The target is a TraR/DksA family transcriptional regulator from Bacteroidota. The site is largely helical, combining several lysine and arginine side chains with a pair of leucines and a nearby glutamate.

Target sequence: MKEAEIRERFKAAIAKTQKRIIQYEALSGPVAPDNAIGRVSRMDAINNKGVTDAALRKAKEQLQGLERNLEKIGSSEFGVCMQCKKTIPIERILLAPESSFCVNCAR

Starting minibinder, 85 residues: SRADDLQEVRDDLDLLLVVYTGLGQKKVIKATKKAMKAKSVKEKLKKVRELRKEVMKYEKKEPEYGDGEAAVREIEQILVDLKNQ

This is the structural model for those sequences.
């Protein structure tokens, strides 16, 4: 896969994650407006602020991971597991681009 | 919006098609294409659930290429939310 295509997929994942963060921030108040429905149904959003706050925190962590890994594209650090130092298969990178770990080292 | 969510489903299925084509996984490729062709949210959800089963079978054999099931579950959740609207 070409480096340019990898960059485009990371940029798309970043845009997707930024949109999700905006949606979750709209839902993290006392009661979310009806028009803030995205991946969470209106009833789930109303009844589950704790779940929404956890999803927001996870999405922010994912964004940080995506940004970190985007900066590595083109360098020797890209696609190397931070724990075992083995090469991460491109298929895992595409499926979980925010991760810095291979499947075996990811928790 | 509903239109944005449907586009995300299409984009995510396209990514899965690229990945599993690169892995040469014919049964997963076929299931992915069936989900892409389904016209209604209800039918897409059914096909995405079938796709998830095929990915799970592959991941038992090749765990080093994991996270495919999680990717399909995200698509499944979008479709569940759309169906419940």

Nothing here rests on binding measurements: every structure and every outcome is a prediction.

At the start, the binder's helix 1 supplies most contacts, reaching from target Arg9 and Lys16 to target Glu91, Leu94 and Leu95. A binder loop carrying Tyr65 and Asp67 adds to these, as does Glu74 in its helix 4. Each candidate is made from, and compared with, the best design so far, called the parent.

What does L15P do in helix 1?

It ranks far worse. Binder Leu15 rests against target Arg9, whereas the proline candidate cannot be placed reliably on the target. Proline lacks a backbone amide hydrogen, so it probably disturbs the helix as well as removing leucine's contact.

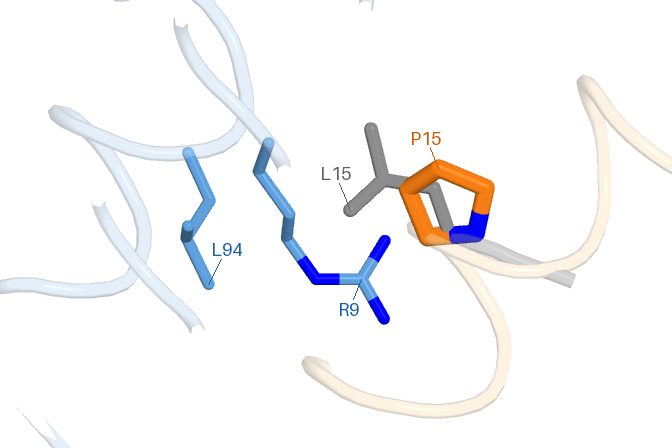
L15P is overlaid on the parent's pose near target Arg9 and Leu94, with the old side chain gray, the new one orange and target residues blue. Dashes in these pictures mark polar contacts in a single prediction; some don't hold up in repeat predictions, and the text doesn't count them.

How does the loop swap D67N fare?

It is predicted to be strongly deleterious. Binder Asp67 forms a salt bridge with target Arg92 and touches target Ala96; with asparagine, no dependable binding mode emerges. A side chain here may be costly to accommodate unless a charge pair compensates.

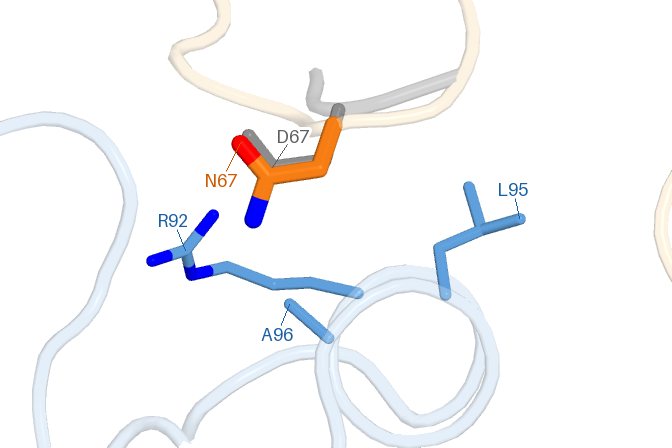
D67N is overlaid on the parent's pose beside target Arg92, Leu95 and Ala96.

What happens when D4R and L23K are combined?

The candidate is predicted to bind much more weakly. In the parent's helix 1, Asp4 has no lasting target contact, while Leu23 lies against target Glu91. The new complex is uncertain, and this pairing cannot show which swap is responsible.

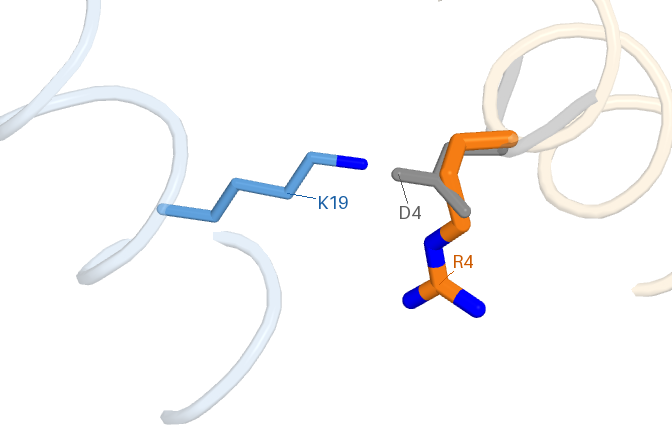
D4R from the double swap is overlaid on the parent's pose near target Lys19.

Does K60R, in helix 3, change the ranking?

It is predicted to be neutral, so the parent stays. Neither lysine nor arginine steadily touches the target from here, and both are positive, which likely explains the tolerance.

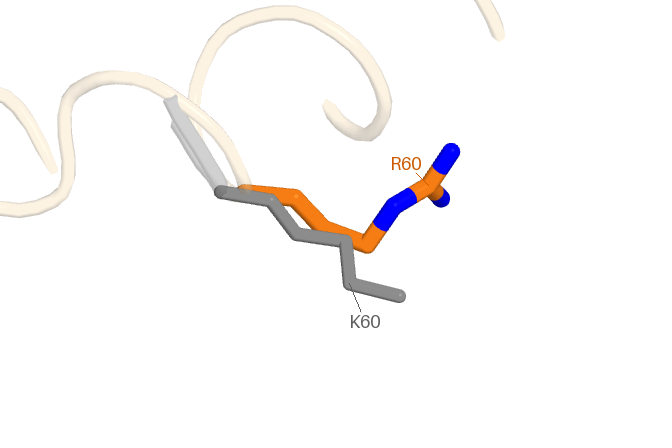
K60R is shown with no target residue close enough to draw.

What follows from L16F together with V19L?

The pair ranks far worse. Binder Leu16 only grazes target Leu95, but binder Val19 nestles against target Glu91, Leu94 and Leu95. With both helix 1 side chains enlarged, the binder has no convincing placement. Crowding is plausible, though neither swap can be singled out.

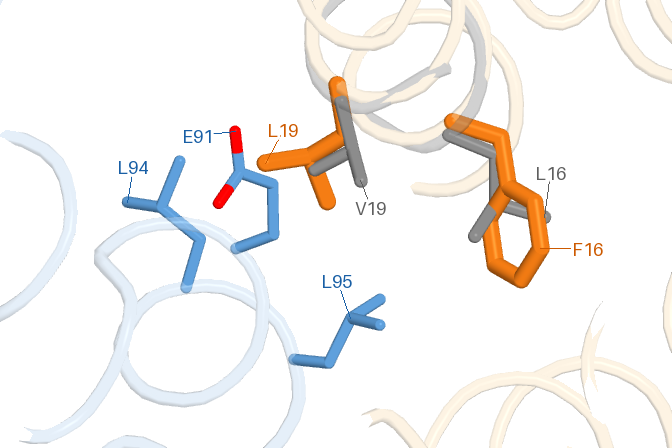
L16F and V19L are overlaid on the parent's pose against target Glu91, Leu94 and Leu95.

What does D4R do alone?

It is predicted to diminish binding sharply. Binder Asp4 has no steady partner and the arginine complex is uncertain, so contacts do not explain this. The charge reversal may be unwelcome near a basic surface. This swap could account for the earlier double swap's loss, leaving the effect of L23K unresolved.

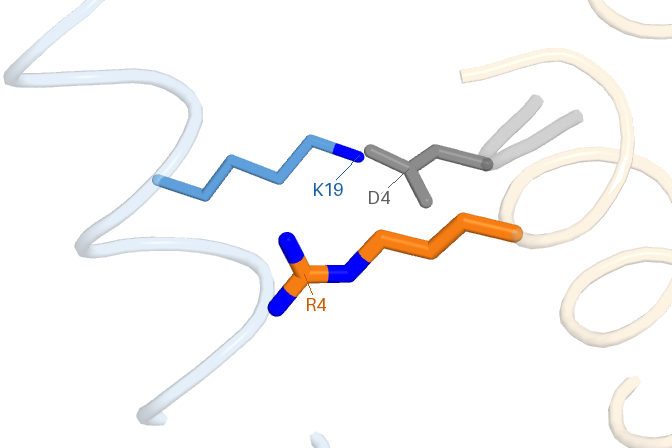
D4R is shown near target Lys19.

Where does E8D rank?

It ranks worse than the parent. From helix 1, binder Glu8 lies along target Lys16 and forms a salt bridge with it; the aspartate candidate has no reliable pose. Since the charge is unchanged, the shorter reach is a likely cause.

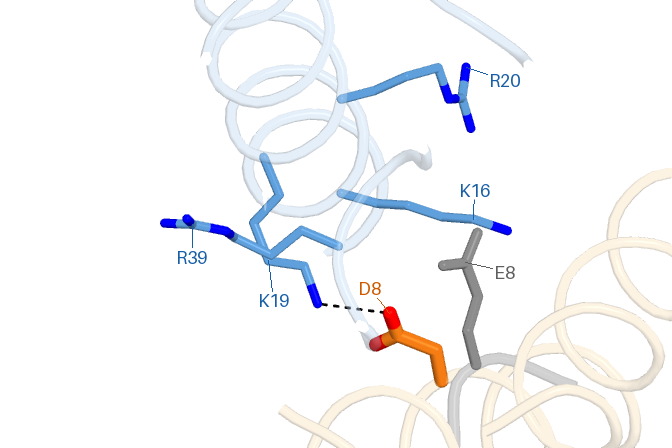
E8D is shown with target Lys16, Lys19, Arg20 and Arg39.

What is the effect of A71W in helix 4?

Much weaker binding is predicted. Binder Ala71 just brushes target Leu95, and with tryptophan the complex cannot be modelled confidently. The broad, rigid ring may not fit there.

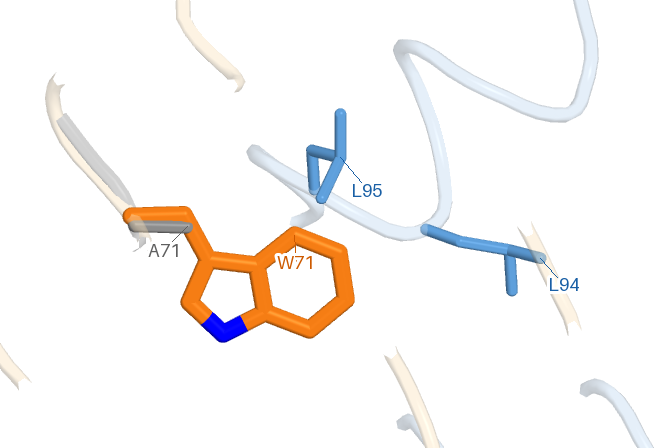
A71W is overlaid on the parent's pose beside target Leu94 and Leu95.

How does L15D compare with the parent?

It ranks far worse. Binder Leu15 leans on target Arg9, and although aspartate could in principle pair with arginine, no trustworthy pose results. Together with L15P, this suggests that the position needs a nonpolar side chain that suits a helix.

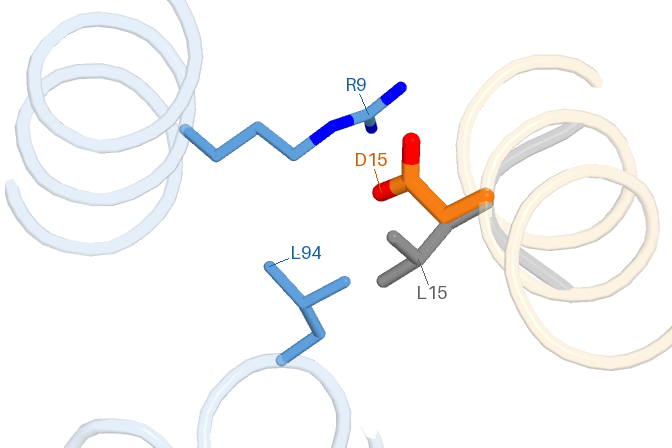
L15D is overlaid on the parent's pose near target Arg9 and Leu94.

What comes of D67L in the loop?

The swap is predicted to be deleterious, though less so than D67N. Leucine cannot reproduce binder Asp67's salt bridge with target Arg92, and the binder's placement becomes doubtful. Again, bulk without a compensating charge may be the problem.

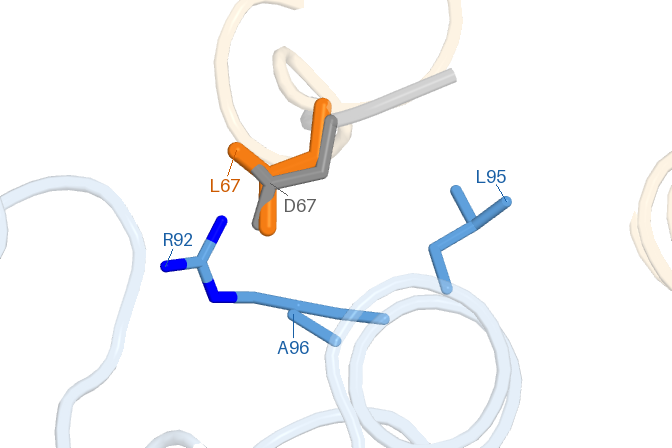
D67L is shown with target Arg92, Leu95 and Ala96.

What does G22R do in helix 1?

It is predicted to boost binding greatly, and this candidate becomes the parent. Binder Gly22 scarcely reaches target Glu91, whereas arginine lies against it and forms a salt bridge. The gain probably comes from giving this acidic spot a long, oppositely charged partner.

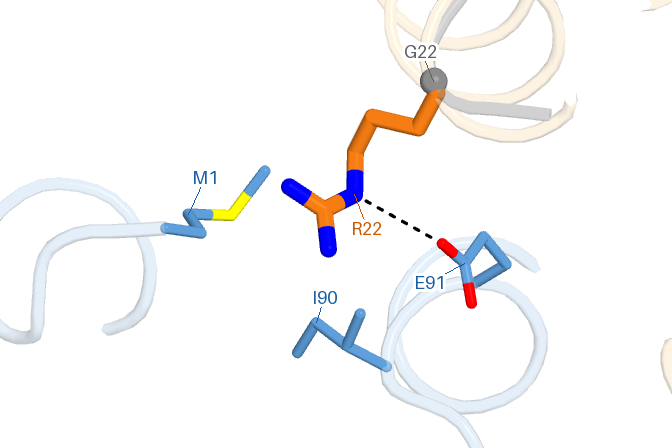
G22R is shown with target Met1, Ile90 and Glu91.

How do G24K and A71K fare together?

They rank better, and both are carried forward. Binder position 24, in a loop, has no steady target contact before or after. Binder Lys71 trades alanine's light touch on target Leu95 for a place near target Lys16, where like charges should repel. Elsewhere, binder Glu64 gains a contact with target Pro89. That may help, but the swapped residues' own contacts do not explain the gain, and neither can take sole credit.

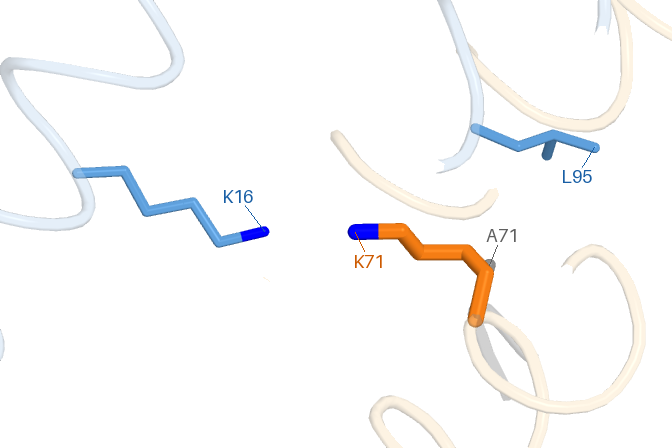
A71K is shown with target Lys16 and Leu95.

What happens with D5I plus V19I?

This candidate is predicted to bind more weakly. In helix 1, binder Ile5 has no steady partner, whereas the parent's Asp5 forms a salt bridge with target Arg39. Binder Ile19 keeps valine's contacts with target Glu91, Leu94 and Leu95, but binder Leu15 loses its contact with target Leu94. The missing charge pair, altered packing or both could be responsible.

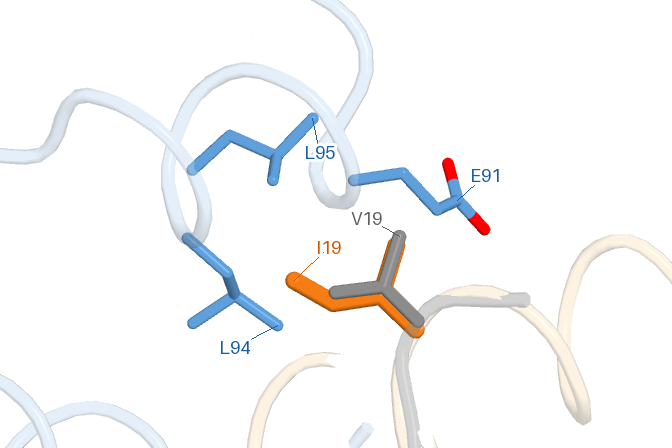
V19I is shown against target Glu91, Leu94 and Leu95.

Where does D67G rank?

It ranks better and joins the parent. Binder Gly67 gives up aspartate's salt bridge with target Arg92 and its contact with target Ala96, only skimming target Arg92 and Leu95. However, binder Gly66 gains a backbone hydrogen bond to target Arg92. Having no side chain may let the loop settle in a way that asparagine and leucine, tried in an earlier parent, do not.

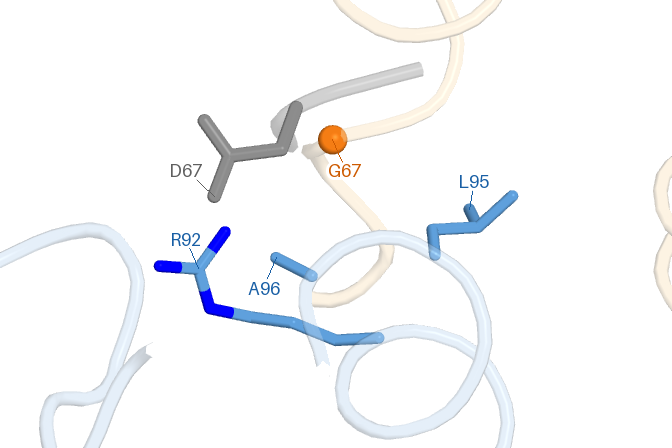
D67G is shown with target Arg92, Leu95 and Ala96.

What is the effect of R22K with L23K?

The pair is predicted to be strongly deleterious. The parent's Arg22 touches target Met1 and forms a salt bridge with target Glu91; lysine keeps neither contact. Binder Lys23 still meets target Glu91, as leucine does, while binder Glu64 loses touch with target Pro89. Losing arginine's contacts is a plausible cause, although the swaps are not tested separately.

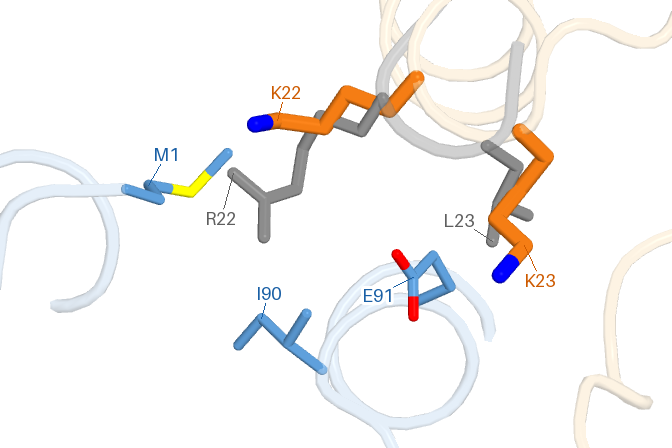
R22K and L23K are shown with target Met1, Ile90 and Glu91.

How does V19K fare?

It ranks far worse. Binder Val19 sits against target Glu91, Leu94 and Leu95, and lysine leaves the binding mode unresolved. Burying a charge beside the leucines probably costs more than any attraction to the glutamate returns.

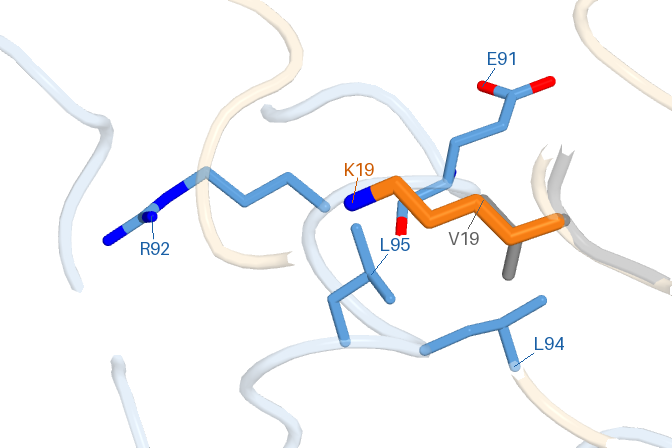
V19K is overlaid on the parent's pose near target Glu91, Arg92, Leu94 and Leu95.

What does the loop swap E64M do?

It ranks about the same and is not kept. Both binder Glu64 and the methionine rest on target Pro89, suggesting that this contact does not depend on charge.

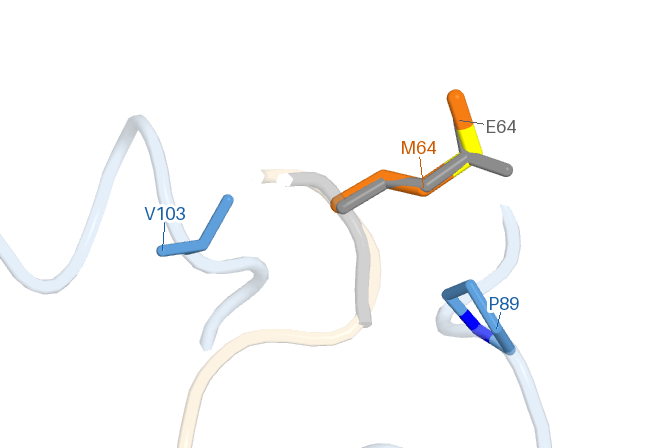
E64M is shown with target Pro89 and Val103.

The best design overall carries G22R, G24K, D67G and A71K. It ranks far better than the start, and its interface is predicted with confidence.

Final sequence: SRADDLQEVRDDLDLLLVVYTRLKQKKVIKATKKAMKAKSVKEKLKKVRELRKEVMKYEKKEPEYGGGEAKVREIEQILVDLKNQ

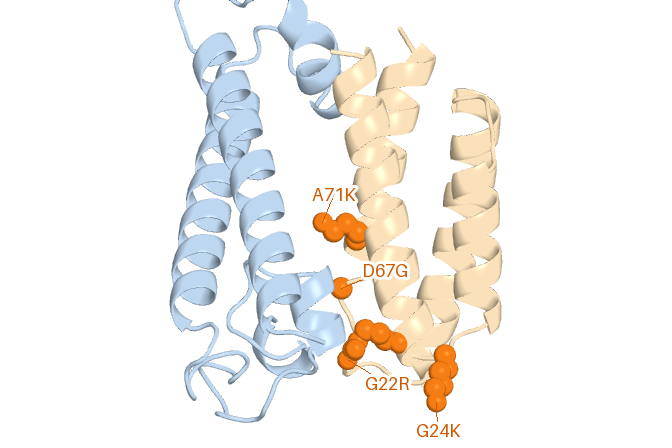
The final complex is shown with the target pale blue, the binder pale orange and side chains that differ from the start as orange spheres.

Against this target, the predictions favor a binder whose helix 1 has a nonpolar core flanked by matching charges. Binder Leu15 meets target Arg9 and Leu94, a compact Val19 on the binder fits against target Glu91, Leu94 and Leu95, and binder Leu23 lies against target Glu91. Arginine at binder position 22, pairing with that glutamate, gives the largest predicted gain. The binder's acidic residues face the target's basic ones: Asp5 pairs with target Arg39, Glu8 with target Lys16 and Arg39, Asp12 with target Lys16, and Asp14 with target Arg9, though the last two are never varied.

In the binder's loop, the predictions favor glycine at 67, with the Gly66 backbone bonding to target Arg92. Binder Tyr65 covers target Pro89 and Glu91, and either glutamate or methionine serves at binder position 64.

On the binder, the predictions argue against proline or aspartate at 15, lysine at 19, arginine at 4, a shorter acid at 8, asparagine or leucine at 67, and tryptophan at 71. Isoleucine at 5, phenylalanine at 16, larger nonpolar residues at 19 and lysine at 22 or 23 also call for caution, although that evidence comes only from paired swaps.